A binder at this site must suit two kinds of chemistry side by side: an oily surface of methionine and aromatic side chains, and a polar region of charged groups and exposed loop backbone. Covering the first releases water, while covering the second means replacing the hydrogen bonds that water provided. The target is the glutathione-dependent formaldehyde-activating protein (GFA) from Alphaproteobacteria, and the binder is a nanobody of 121 residues.

Target sequence: MKSPMTGGCLCGAVRYEASGQPAMQGVCHCRNCQKQAGTAFSMIVGVPEAAVTVSGTPATYIDHGESGNEVRREFCATCGSPLFSKVAAMPGMVFIKAGTLDDTSGFAPAFQVWAKSRQDWIDLGAVPAFDTNPG

Starting nanobody: QVQLVESGGALVQPGGSLRLSCAASGFTVRNYPMRWYRQAPGKEREWVAGIYANTDITSYEDSVKGRFTISRDDARNTVYLQMNSLKPEDTAVYYCAKADMIRIEDYTLYWGQGTQVTVSS

All structures and outcomes here are computed rather than measured, with each effect judged by comparing modelled interfaces. Mutations are always in the binder, and each design is built from and compared with the best so far, called the template. Numbering runs sequentially along each chain and follows no antibody scheme.

## Design 1: Positions 57, 106 and 109

Is Ile57Pro/Asp106Glu/Leu109Val an upgrade?

Prediction: No, a large downgrade, with no reliable placement on the target. In the template, binder Ile57 in CDR2 rests on target Ala23 and Pro48, and binder Leu109 in CDR3 grazes target Ala89. Binder Asp106, also in CDR3, hydrogen-bonds to the target loop at Glu66 and Ser67. Glutamate may overreach that loop and proline may strain CDR2, but their effects cannot be separated.

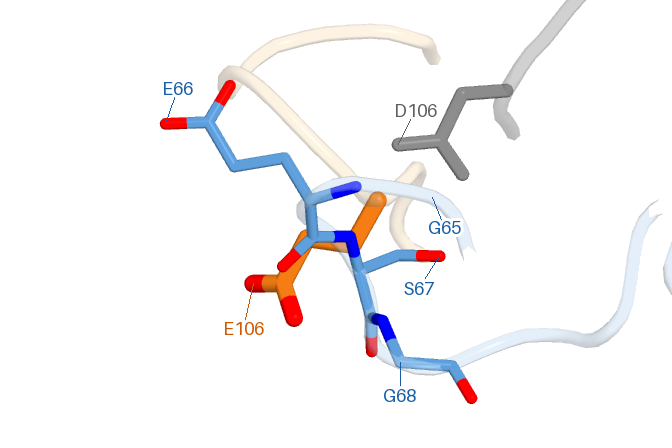
Asp106Glu is laid onto the template's pose, with the old side chain gray, the new one orange and target Gly65, Glu66, Ser67 and Gly68 blue. Only one of the repeated predictions is pictured each time, with dashes for its possible hydrogen bonds; the text counts only contacts that most of the models share.

## Design 2: Position 107

Is Tyr107Thr harmful or helpful?

Prediction: Harmful, apparently, so the template stays. Binder Tyr107 in CDR3 lies against target Met90 and Phe95. Threonine keeps the Met90 contact and a backbone hydrogen bond to target Asn69 but no longer reaches Phe95. Contacts elsewhere come and go, and the likeliest cost is the missing ring over this oily patch.

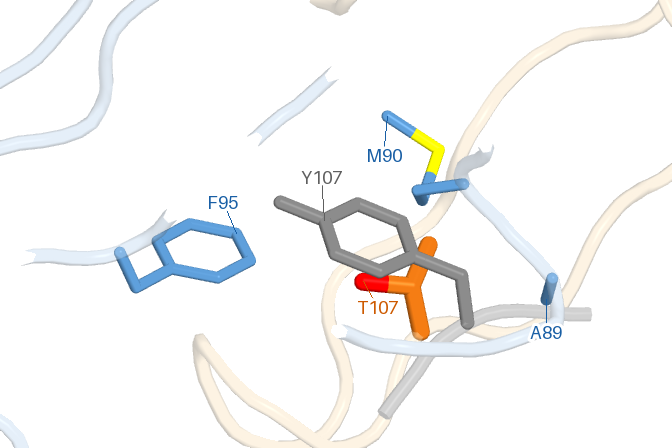
Tyr107Thr is shown with target Ala89, Met90 and Phe95.

## Design 3: Position 105

How would you describe the impact of Glu105Val on binding?

Prediction: Strongly negative, most likely. Binder Glu105 in CDR3 forms salt bridges with target Arg73 and Lys97 and a hydrogen bond with target Ser85. Valine can make none of these, and no convincing complex emerges. Covering two positive charges without a counter-charge is probably costly.

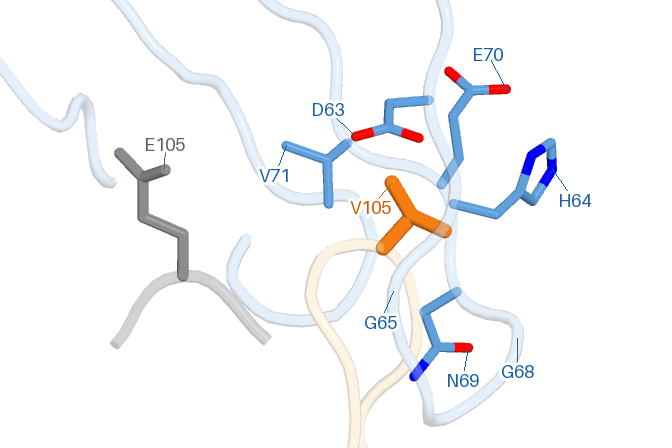
Glu105Val is overlaid on the template's pose, with target residues including Gly65, Asn69 and Val71.

## Design 4: Position 106

Does Asp106Asn favour or disfavour binding to the target?

Prediction: It strongly disfavours binding, leaving the nanobody's position uncertain. Binder Asp106 sits against target Gly65 and hydrogen-bonds to the backbone of target Glu66 and Ser67, as well as the Ser67 side chain. Asparagine is similar in size but loses the charge and trades an acceptor for a donor. The loop seems to prefer a carboxylate.

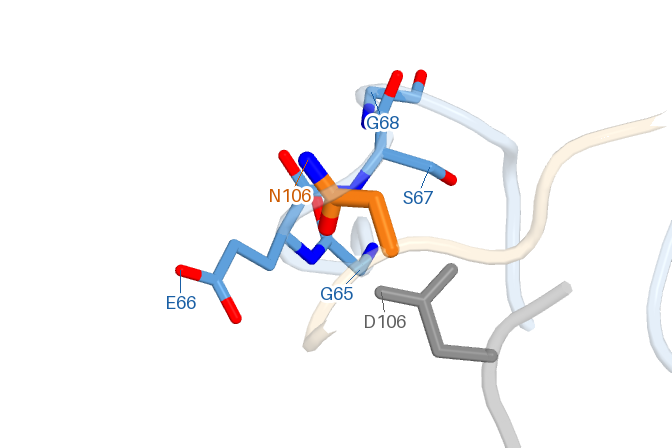
Asp106Asn is placed on the template's pose beside target Gly65 through Gly68.

## Design 5: Positions 103 and 106

Is Arg103Tyr/Asp106Gly an upgrade?

Prediction: No, a steep downgrade, without a dependable binding arrangement. Binder Arg103 in CDR3 pairs with target Glu66 and leans on target Trp114. Tyrosine removes its charge, while glycine removes the side chain that grips the target loop from position 106. Design 4 makes the latter a plausible cause, though neither is tested alone.

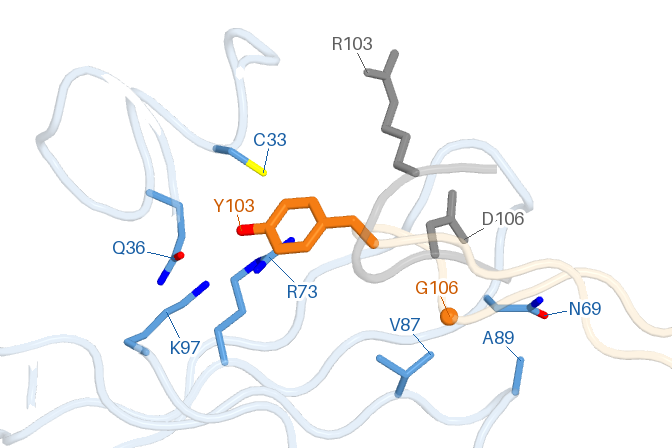
Arg103Tyr/Asp106Gly is laid onto the template's pose, with target residues including Cys33, Asn69, Arg73 and Lys97.

## Design 6: Position 108

Is Thr108Val harmful or helpful?

Prediction: Helpful, apparently, and this becomes the template. Binder Thr108 in CDR3 has no consistent target contact, and valine only brushes target Ser67. Elsewhere, the backbone of binder Ile102 gains a hydrogen bond to target Trp114. Swapping a hydroxyl for a methyl preserves the branched shape, so the benefit may come indirectly from how CDR3 settles.

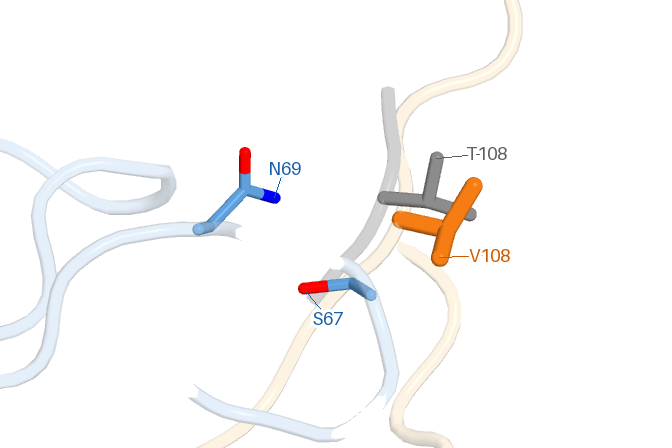
Thr108Val is shown with target Ser67 and Asn69.

## Design 7: Position 32

How would you describe the impact of Tyr32Phe on binding?

Prediction: Very negative, most likely, as the nanobody can no longer be placed with confidence. Binder Tyr32 in CDR1 only skims target Gly135, too little to explain the result. Phenylalanine lacks just the hydroxyl, which may therefore have a polar role that these contacts do not reveal.

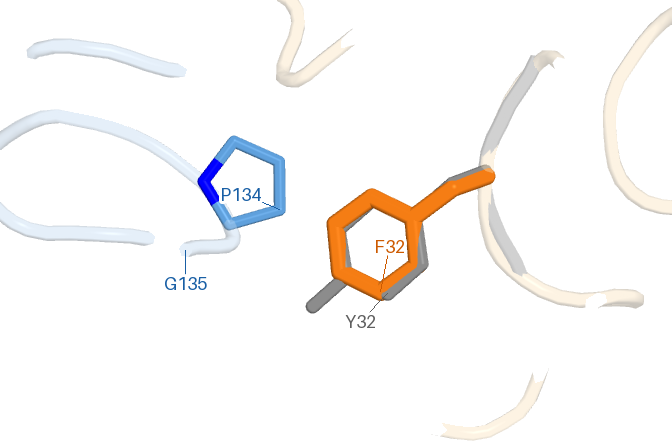
Tyr32Phe is overlaid on the template's pose near target Pro134 and Gly135.

## Design 8: Positions 57, 103 and 109

Does Ile57Val/Arg103Gly/Leu109Asn favour or disfavour binding?

Prediction: It heavily disfavours binding and yields no credible complex. Valine shortens the side chain facing target Ala23 and Pro48, and asparagine puts a polar group near target Ala89. Glycine removes the side chain that meets target Cys30, Glu66 and Trp114, and may also loosen CDR3. Any of the three could contribute.

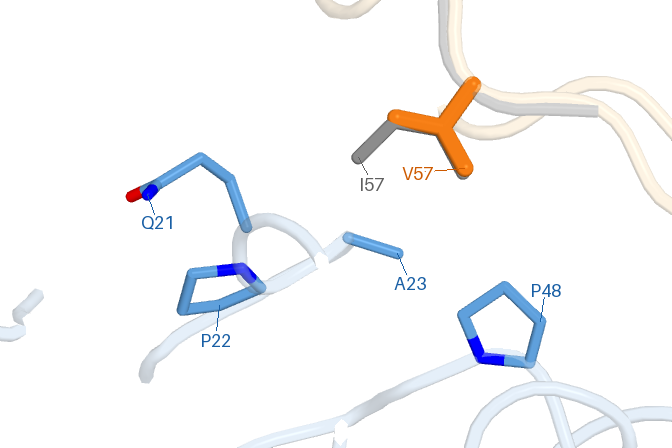
Ile57Val is placed on the template's pose with target Gln21, Pro22, Ala23 and Pro48.

## Design 9: Positions 32 and 103

Is Tyr32Phe/Arg103Thr an upgrade?

Prediction: No, a major downgrade, with the binding position unresolved. Threonine cannot reproduce the salt bridge from binder Arg103 to target Glu66. However, Tyr32Phe alone already causes a large predicted loss, so this design says little about position 103.

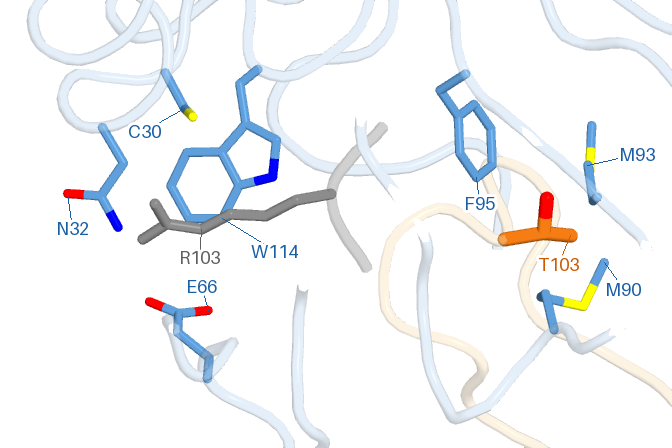
Arg103Thr is laid onto the template's pose, with target residues including Cys30, Glu66 and Trp114.

## Design 10: Positions 33 and 107

Is Pro33Phe/Tyr107Phe harmful or helpful?

Prediction: Helpful, apparently, and both mutations join Val108 in the template. Binder Pro33 in CDR1 touches only target Met90, whereas phenylalanine also reaches target Met24 and Met93. Binder Phe107 keeps the tyrosine's contacts, and binder Tyr52 and Ser59 now meet target Pro48, although binder Met101 leaves target Pro134. Flexible methionines fit well around aromatic rings, which could explain the gain, but neither mutation is isolated.

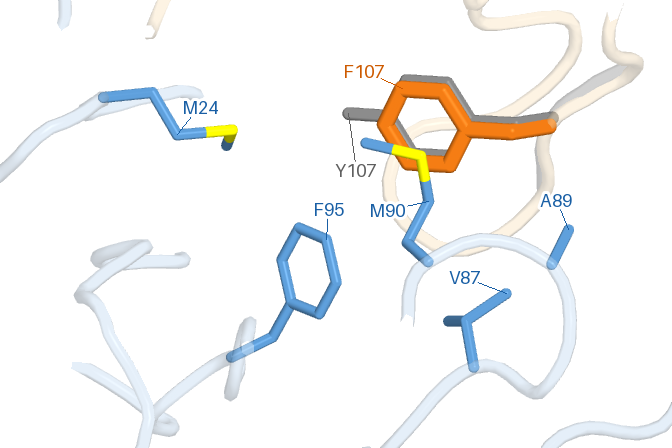
Tyr107Phe is shown with target Met24, Val87, Ala89, Met90 and Phe95.

## Design 11: Positions 33, 101 and 105

How would you describe the impact of Phe33Asp/Met101Trp/Glu105Gln on binding?

Prediction: Severely negative, most likely, with no trustworthy complex to inspect. Aspartate brings a charge to the target's methionine cluster, and tryptophan adds bulk where binder Met101 in CDR3 meets target Phe111. Glutamine removes the charge that pairs with target Arg73 and Lys97. Each is a plausible liability.

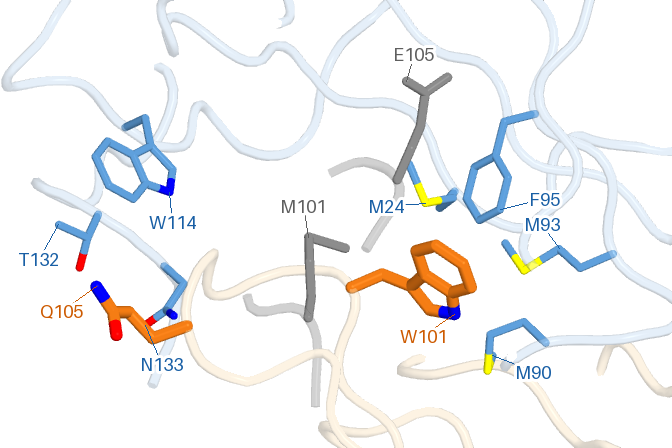
Met101Trp/Glu105Gln is overlaid on the template's pose, with target residues including Phe95, Trp114 and Asn133.

## Design 12: Positions 100, 105 and 107

Does Asp100Tyr/Glu105Phe/Phe107Ile favour or disfavour binding?

Prediction: It sharply disfavours binding, and the nanobody finds no clear seat. Binder Asp100 in CDR3 only grazes target Gly135, but the other mutations remove the acid facing target Arg73 and Lys97 and the ring covering target Met90 and Phe95. The result agrees with Designs 2 and 3 without showing which loss matters most.

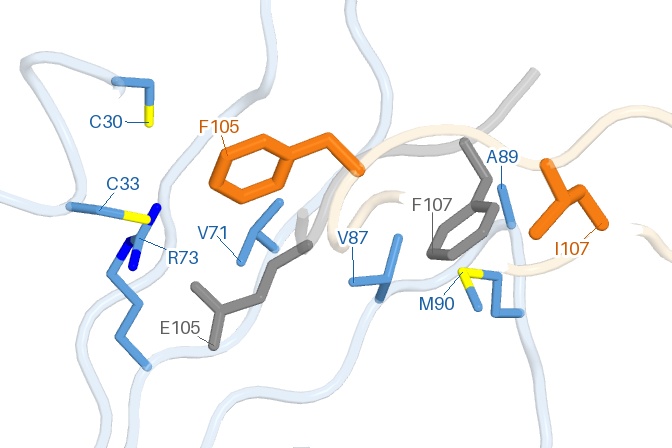
Glu105Phe/Phe107Ile is shown with target residues including Val71, Arg73, Val87 and Met90.

## Design 13: Positions 52 and 102

Is Tyr52Asp/Ile102Val an upgrade?

Prediction: No, a large downgrade. Binder Tyr52 in CDR2 spans target Ala23, Pro48 and Met93, while aspartate reaches only Ala23. In CDR3, binder Ile102 rests on target Glu66 and Ser67 and makes a backbone hydrogen bond to target Trp114, but valine manages only glancing contacts. Binder Phe33 also loses target Met93. The smaller side chains probably leave the interface loosely filled, even though binder Met101 regains target Pro134.

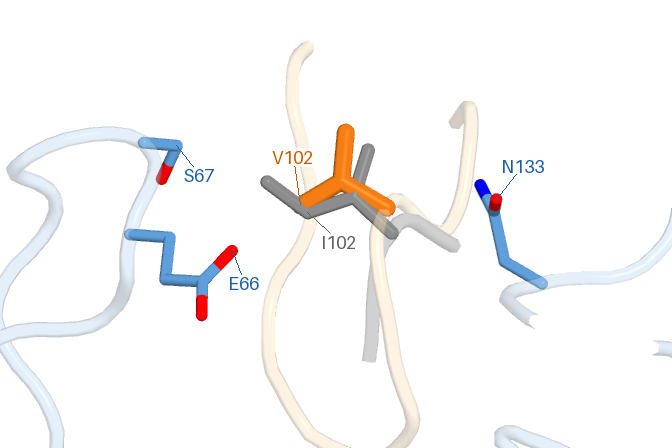
Ile102Val is shown with target Glu66, Ser67 and Asn133.

## Design 14: Positions 102, 104 and 108

Is Ile102Lys/Ile104Met/Val108Leu harmful or helpful?

Prediction: Very harmful, apparently. Binder Lys102 loses the isoleucine's close fit and backbone hydrogen bond, and binder Leu108 loses the light touch on target Ser67. Binder Ile104 in CDR3 nestles among target Met24, Gly26, Val27, Cys28, Ile44 and Phe111. Methionine keeps all these neighbours and adds target Val113. The visible losses centre on position 102, but extra contact does not prove that methionine is harmless.

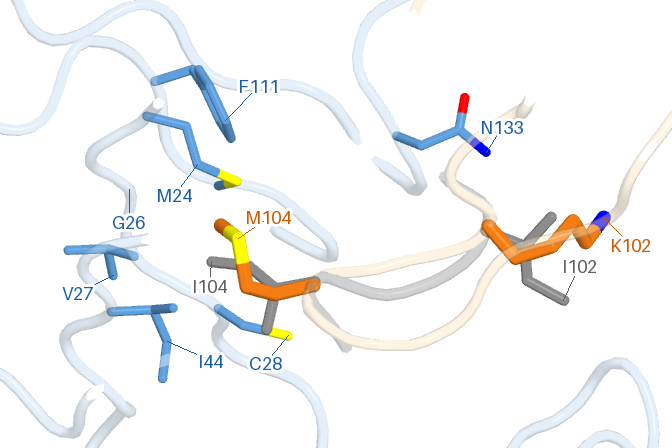
Ile102Lys/Ile104Met is shown with target residues including Met24, Cys28, Ile44, Phe111 and Asn133.

## Design 15: Positions 103, 107 and 109

How would you describe the impact of Arg103Asp/Phe107Tyr/Leu109His on binding?

Prediction: Positive, most likely, and all three enter the template. Binder Asp103 still touches target Cys30 and Trp114 but gives up the salt bridge to target Glu66, which thus appears dispensable. Binder Tyr107 keeps the phenylalanine's contacts. Binder His109 lies against target Ala89 and hydrogen-bonds to its backbone, which a leucine side chain cannot do.

Among other shifts, binder Tyr52 gains a hydrogen bond to the backbone of target Gly92, while binder Ile102 eases away from target Glu66 and Ser67. The new hydrogen bonds may outweigh the losses, but the credit belongs to the combination.

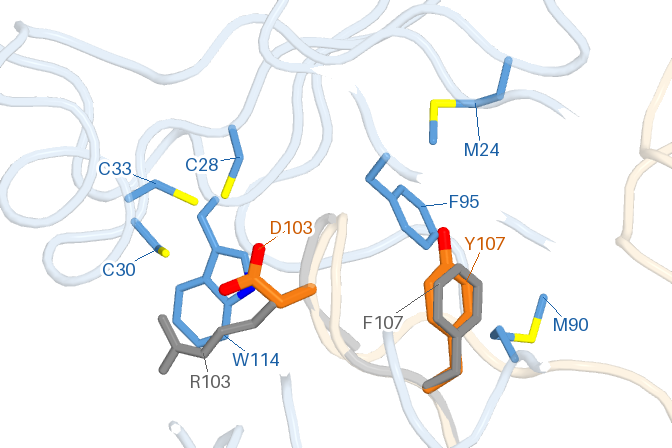
Arg103Asp/Phe107Tyr is shown with target residues including Cys30, Met90, Phe95 and Trp114.

## Design 16: Position 106

Does Asp106Ser favour or disfavour binding?

Prediction: It strongly disfavours binding and gives no reliable complex, so the template stays. Serine can form hydrogen bonds, but its short, neutral side chain probably cannot engage target Glu66 and Ser67 at several points as aspartate does.

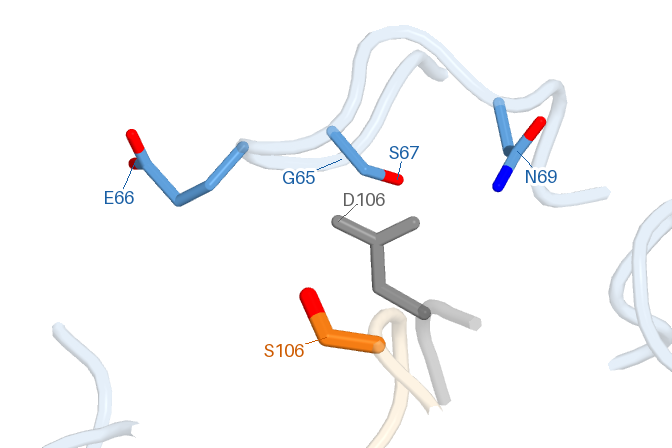
Asp106Ser is placed on the template's pose with target Gly65, Glu66, Ser67 and Asn69.

## What the predictions favour

The best overall is Design 15, predicted to be far better than the start and modelled with a confident interface. It carries Pro33Phe/Arg103Asp/Thr108Val/Leu109His, with position 107 back at tyrosine.

Final nanobody: QVQLVESGGALVQPGGSLRLSCAASGFTVRNYFMRWYRQAPGKEREWVAGIYANTDITSYEDSVKGRFTISRDDARNTVYLQMNSLKPEDTAVYYCAKADMIDIEDYVHYWGQGTQVTVSS

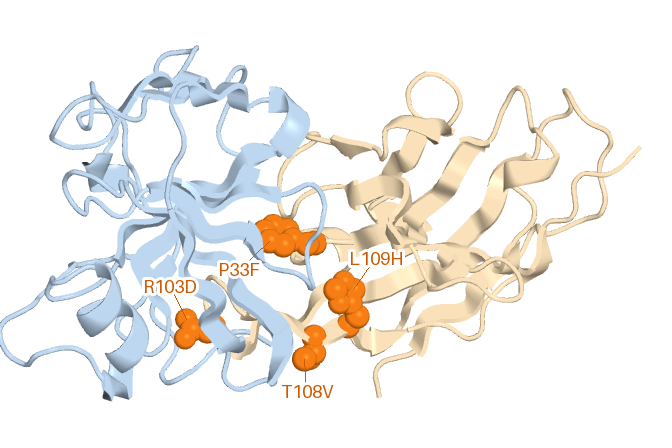
The whole final complex shows the target in pale blue, the binder in pale orange and the side chains that differ from the start as orange spheres.

For the polar region, the predictions favour two acids in CDR3: binder Glu105 opposite target Arg73 and Lys97, and binder Asp106 against the target loop from Gly65 to Ser67. Every design that replaces either fares far worse. They also favour keeping the hydroxyl of binder Tyr32, a residue that hydrogen-bonds to the backbone of target Pro134 in the final model.

For the oily surface, they favour aromatic rings at binder positions 33, 52 and 107, which together cover target Met24, Pro48, Met90, Met93 and Phe95. Only at 107 is the ring's removal tested alone. Valine is preferred to threonine at binder position 108, while support for binder Ile102, Ile104, Asp103 and His109 comes only from combined mutations.

The changes to avoid, on these predictions, are neutralising either of the acids at 105 and 106, shrinking or charging the side chains over the oily surface, and assuming that a chemically modest swap is safe.